Side-chain swaps in a minibinder against a HicB family nuclease

The target is a bacterial HicB family nuclease of the RNase H fold, possibly a single domain of it.

Target sequence: MTRRLTAIIQREGDGFVALCPELDIASQGDSVESAGENLREALELFFECAPADEIQERMGNDVFITQPEVTAEANLETAQCDIVS

Starting binder sequence: SRMLERLLKERMRGVRRIVEEEGDFEKAFNEIWAALREVRNKMPRRIARGLSARVLPTIKKLERAAENEDQKAFFDGIDELIEFFRKLLEEN

Co-folded model of the target and the binder:
């Protein structure tokens, strides 16, 4: 049985952290690819070793992913007044 | 964090007794998971997330020892788990 799970990968310092929010498991790596691969391996090992009640407890909480559109005014307009003598 | 280490050690004494007194490795292995869940629930979530991935190789060793009914390997795995947890708590 193949399951589709979420990986959220973020830079932390010189490396990357990959988080699976459905199972609340995180792994690390030196690149996006390695952090994701390390997470995949941990997730597979978890399903190999974990009893059904542990899986149910972790997956019993709903996870929702959304992409809200927001207005962000982070740009600063630079104005200079030059005086020419 | 000394309190969580004591909790794990006490739960692992119970796990050892299941093997020593009942010979039931499957029950003992499931009790390890129950013990880790209790400890995990008492940790900050960020630490608990990292702990789960880091202990899985040791849990796999424990599973294999339980399948083989190899008491020495199983108890060595318990010792490894306790030491790993102790070091993790010292780091955080």
């Amino acid at each position: 049985m193949t399951r589709r799970l979420t990986a959220i990968i973020q830079r932390e310092g010189d490396g990357f952290v990959a988080l699976c929010p459905e199972l609340d498991i995180a792994s690390q790596g030196d690149s996006v690819e390695s952090a994701g691969e390390n997470l995949r391996e941990a997730l597979e090992l978890f399903f190999e070793c974990a009893p059904a009640d542990e899986i149910q407890e972790r997956m019993g909480n709903d996870v929702f992913i959304t992409q809200p559109e927001v207005t962000a005014e982070a740009n600063l307009e630079t104005a200079q007044c030059d005086i020419v003598s | 964090s000394r309190m969580l280490e004591r909790l794990l050690k006490e739960r692992m004494r119970g796990v050892r007794r299941i093997v020593e007194e009942e010979g039931d490795f499957e029950k003992a292995f499931n009790e390890i998971w129950a013990a880790l869940r209790e400890v995990r629930n008492k940790m900050p979530r960020r630490i608990a997330r990292g702990l789960s991935a880091r202990v899985l190789p040791t849990i796999k060793k424990l599973e294999r020892a339980a399948e083989n009914e190899d008491q020495k390997a199983f108890f060595d795995g318990i010792d490894e788990l306790i030491e790993f947890f102790r070091k993790l708590l010292e780091e955080n």

All structures and binding effects here come from computation, and only experiments could confirm them.

1. The first design combines R40E and N41W in the binder's second helix. R40 forms a salt bridge with target D24 and lies against target R58, while N41 has no steady partner. The design ranks far lower than the start, and the model cannot place it reliably. Putting an acid beside D24 may be the problem, but the added tryptophan could also contribute.

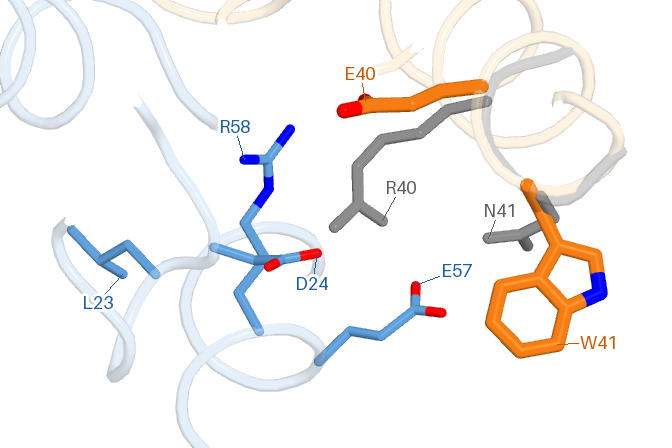
R40E and N41W laid onto the starting pose near target D24, E57 and R58, with old side chains gray, new ones orange and target residues blue. In every panel, a dashed line is a polar contact in that particular model; some don't hold up in repeat predictions, and the text doesn't count them.

2. A53I enlarges a third-helix alanine that only grazes target I25, A26, S27 and A42. Predicted affinity decreases sharply, and no clear binding position emerges. A rigid side chain that branches next to the backbone may fit poorly this close to the target's strand.

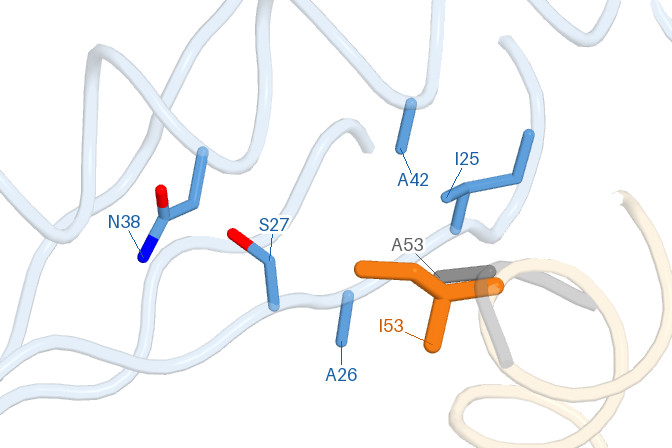
A53I beside target I25, A26, S27, N38 and A42.

3. I59R replaces a third-helix isoleucine that rests against target C49. By the model, this design is much less likely to bind than the start. With no dependable complex to inspect, a reasonable guess is that a long, charged side chain is ill suited to this nonpolar contact.

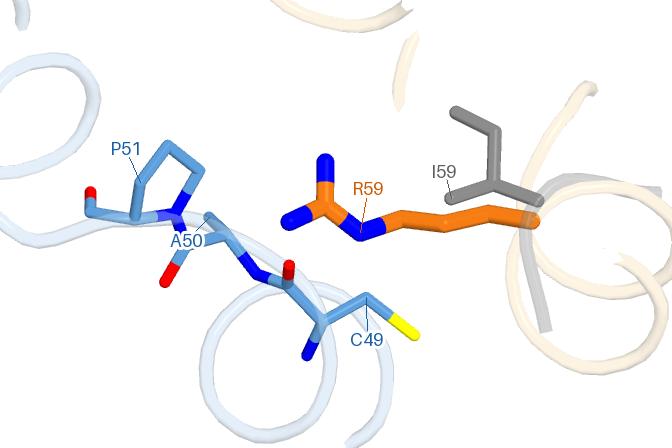
I59R laid onto the starting pose near target C49, A50 and P51.

4. R37E comes with N41V, both in the second helix. R37 forms salt bridges with target D53 and E54 and touches E57, whereas N41 makes no lasting contact. The pair is predicted to be very damaging, and the binder's placement becomes uncertain. Repulsion between the new glutamate and three target acids is plausible, though neither swap is tested alone.

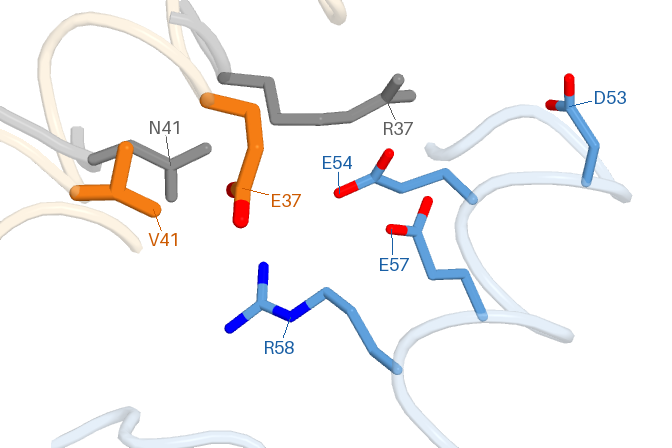
R37E and N41V with target D53, E54, E57 and R58.

5. R40E is now paired with L56W. R40 pairs with target D24, and L56, in the third helix, sits on a hydrophobic patch of target A42, L45 and F46. This design ranks far below the start and has no convincing docked arrangement. Tryptophan may crowd the patch, the charge reversal may repel D24, or both.

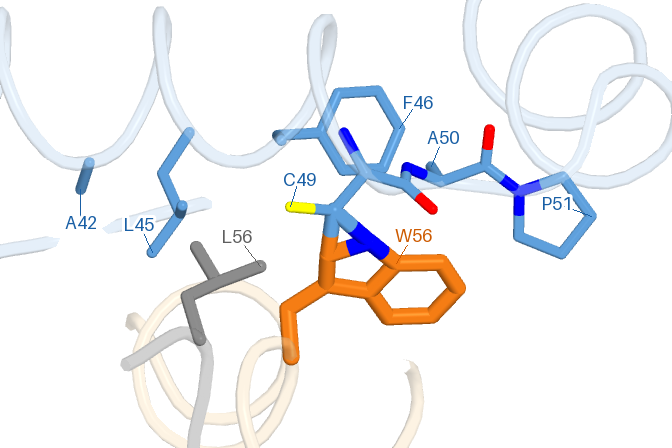
L56W near target A42, L45, F46 and C49.

6. G50K adds a side chain in the third helix, where glycine just brushes target A26. Predicted affinity increases, making this the best design so far. K50 forms a salt bridge with target E12 and lies along Q28, while binder R49 gains contact with target I25 and binder P57 with target L45. Lysine probably helps by reaching partners that glycine cannot, and it also favors a helix more. G50K is carried forward.

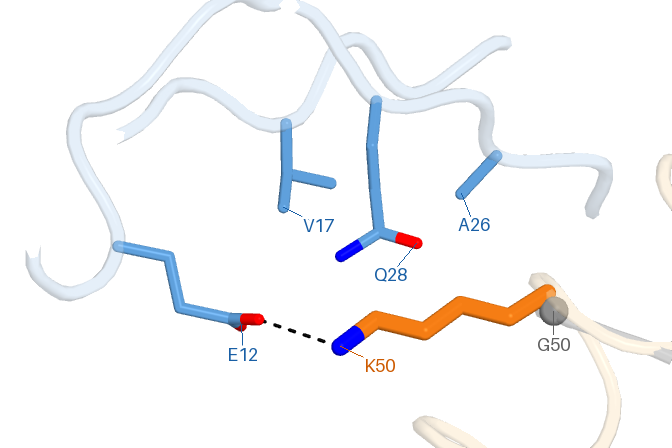
G50K with target E12, V17, A26 and Q28.

7. S52T adds a methyl group to a third-helix serine that hydrogen bonds to target R58. The design ranks far higher than the best design so far, and the swap is kept alongside G50K. T52 retains the hydrogen bond and also nestles against target I25, F46 and R58. Elsewhere, binder R40 trades a salt bridge with target E54 for one with D24, and binder R49 and I59 lose touch with target I25 and C49, respectively. The methyl likely fills a small hydrophobic space while the hydroxyl keeps its polar partner.

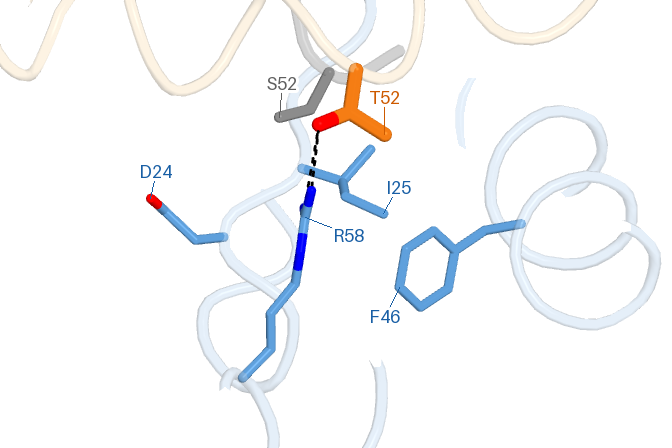
S52T among target D24, I25, F46 and R58.

8. T52Q puts a longer polar side chain in place of the threonine touching target I25, F46 and R58. It is expected to hurt a great deal, so threonine stays. Q52 still hydrogen bonds to R58 and touches I25, but it misses F46, and binder R40 shifts from target D24 to E54. The hydrogen bond alone seems insufficient, which suggests that threonine's compact fit against F46 matters.

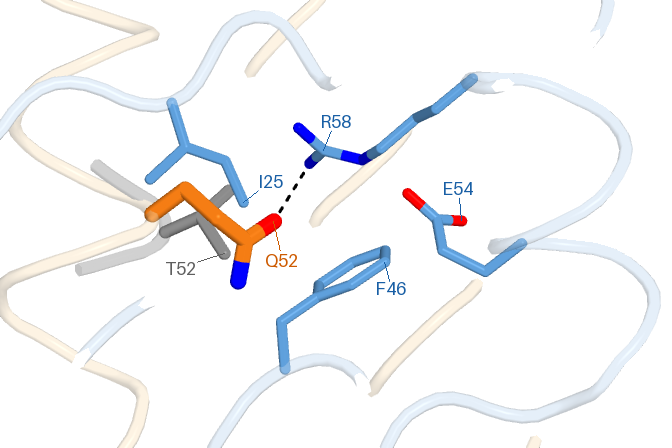
T52Q among target I25, F46, E54 and R58.

9. R40E is combined with K60R. R40 pairs with target D24 near the like-charged R58, while K60, in the third helix, pairs with target E48 and touches C49. Predicted affinity falls steeply. E40 now forms a salt bridge with R58 instead of D24, and R60 keeps lysine's partners and adds target L45. However, binder R37 loses target D53 and binder T52 loses target F46. The new charge pair apparently does not repay these losses, although this design cannot separate the two swaps.

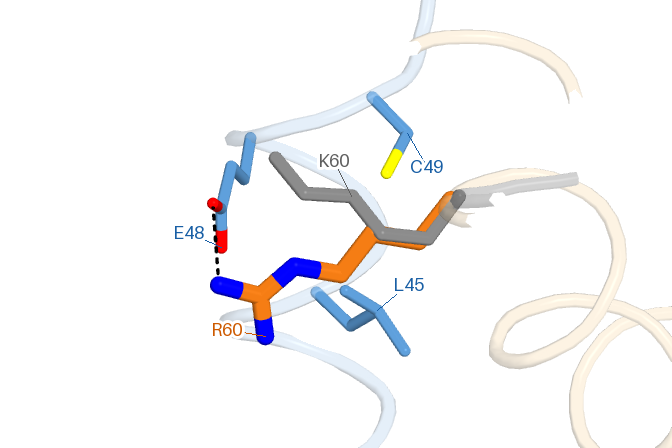
K60R with target L45, E48 and C49.

10. R37Y and R46H replace two arginines, the first paired with target D53 and E54, the second reaching from the third helix to target E12. The model finds the result much less likely to bind. Y37 only leans on target E57, and H46 has no steady partner. Losing salt bridges at two acidic sites is the likely cause, with each swap's share unknown.

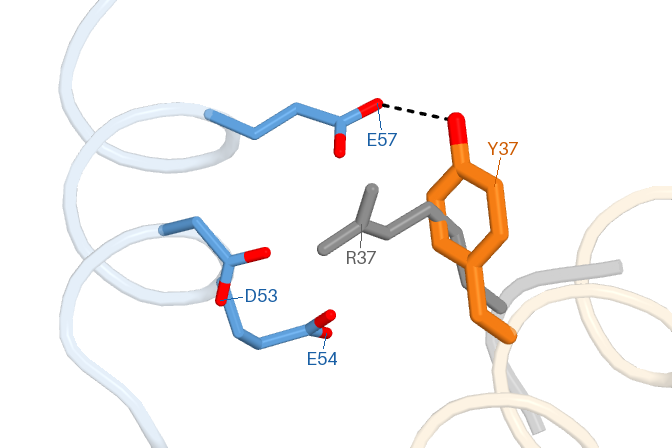
R37Y facing target D53, E54 and E57.

11. W33F is made together with A53W. W33, in the second helix, contacts target F46, C49, A50, P51 and E54 and hydrogen bonds to the C49 backbone. A53 skims the target's strand and A42. The design ranks far lower, and its position on the target is unresolved. Phenylalanine offers less surface and no hydrogen bond donor, while tryptophan may not fit at 53, so either could be responsible.

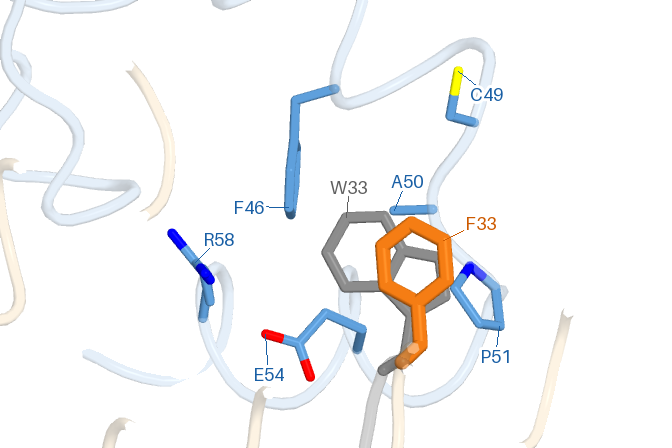
W33F with target F46, C49, A50, P51, E54 and R58.

12. R64E reverses the charge of a third-helix residue with no regular target contact. The swap is predicted to be tolerated, leaving the ranking about the same, and is not carried forward. E64 also has no partner, which suggests that charge matters little here.

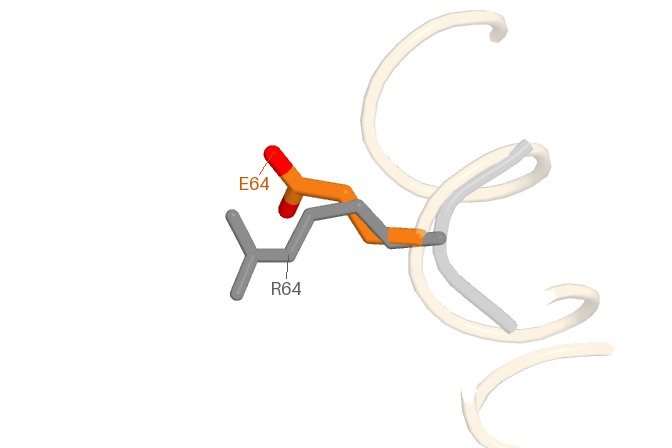
R64E, with no target residue close enough to be drawn.

13. F29Y and R49Q come together. F29, in the second helix, lightly touches target C49. R49, in the third, lies against target L19, D24 and A26 and shares a backbone hydrogen bond with A26. The pair is predicted to be advantageous, and both swaps join the best design so far. The Y29 hydroxyl hydrogen bonds to the C49 backbone, while binder W33 loses its bond there. Q49 keeps the L19 contact and the A26 backbone bond, and hydrogen bonds to D24. Either new polar contact could account for the gain.

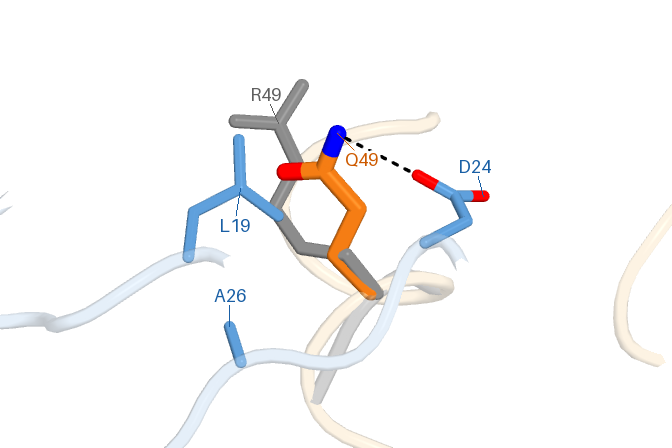
R49Q beside target L19, D24 and A26.

14. A53F is paired with E63K, both in the third helix. A53 sits loosely by target I25, A26, S27 and A42, and E63 by target E48 and C49. Predicted affinity is essentially unchanged, and neither swap is kept. F53 settles against target A26, S27, N38 and A42, and K63 touches C49. Binder W33 regains its backbone bond, but binder K50 loses target Q28, so gains and losses may cancel. A flat ring can evidently be accommodated at 53 in this context, so size alone does not explain the isoleucine result.

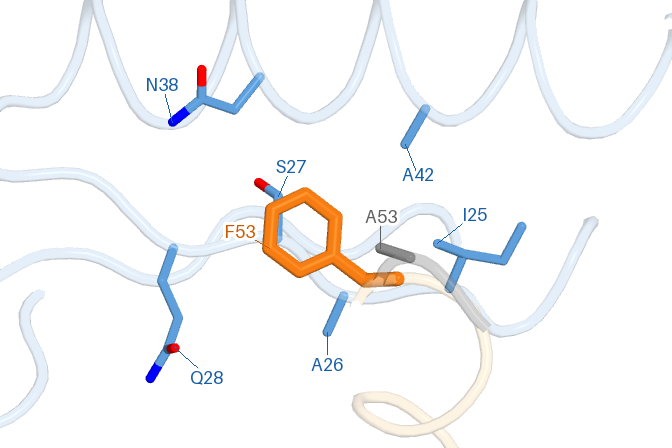
A53F near target A26, S27, Q28, N38 and A42.

15. K60R is tried alone, replacing a lysine that touches target L45 and C49 and pairs with E48. It ranks about level with the best design so far, which keeps its lysine. R60 holds the L45 and C49 contacts without the salt bridge, so that bridge may be dispensable. This also points toward R40E as the harmful swap in design 9, although the backgrounds differ.

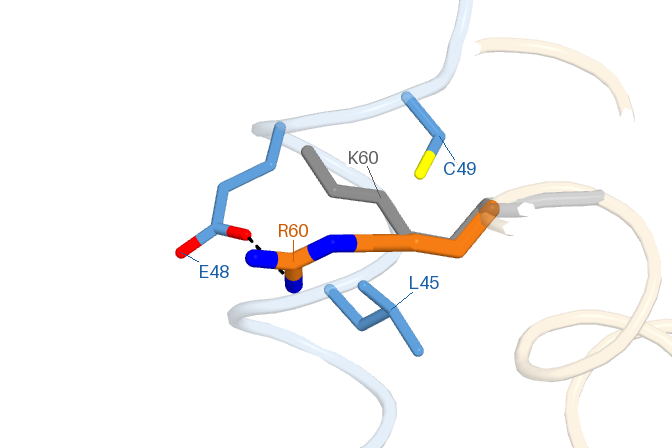
K60R beside target L45, E48 and C49.

16. A53Q places a flexible polar side chain where alanine grazes target I25, A26, S27 and A42. The swap is expected to hurt, and alanine stays. Q53 rests only on A42, and binder K50 loses target Q28. The amide may give up water without finding a hydrogen bond in return.

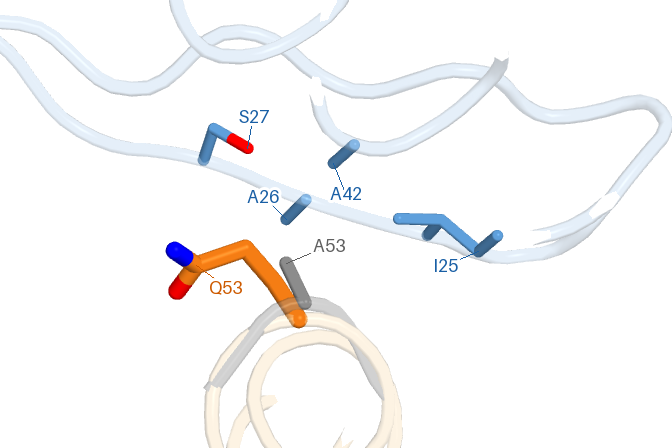
A53Q near target I25, A26, S27 and A42.

The best design overall is design 13, carrying F29Y, R49Q, G50K and S52T. It ranks far higher than the start, and its interface is predicted with confidence.

Final binder sequence: SRMLERLLKERMRGVRRIVEEEGDFEKAYNEIWAALREVRNKMPRRIAQKLTARVLPTIKKLERAAENEDQKAFFDGIDELIEFFRKLLEEN

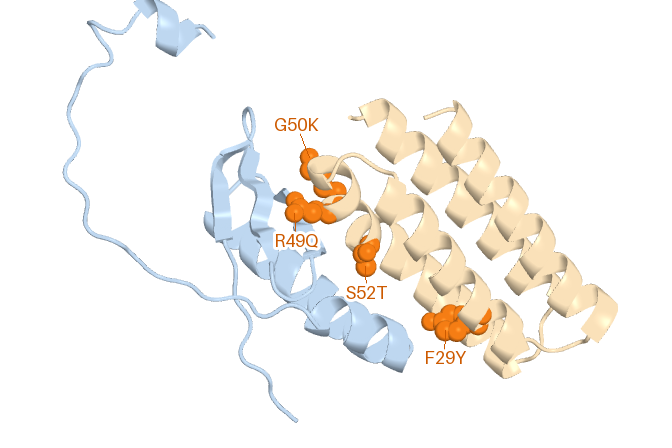
The final complex, with the target pale blue, the binder pale orange and the side chains that differ from the start as orange spheres.

The predictions favor a binder that covers the target's hydrophobic surface around L45, F46 and C49, using W33, L56 and I59. The clearest single preference is threonine at binder position 52, which combines a hydrogen bond to target R58 with a close fit against I25 and F46. Around this core they favor positive side chains facing target acids: R37 toward D53 and E54, R40 and R45 toward D24, and K50 toward E12. Lysine or arginine serves at 60, and the hydrogen-bonding Y29 and Q49 are favored as a pair.

The predictions argue against arginine at binder position 59, glutamine at 52, and isoleucine or glutamine at 53, where alanine is sufficient. Designs that put acids at 37 or 40, remove the arginines at 37 and 46, shrink W33, or put tryptophan at 53 or 56 also rank far lower, though that evidence comes entirely from paired swaps.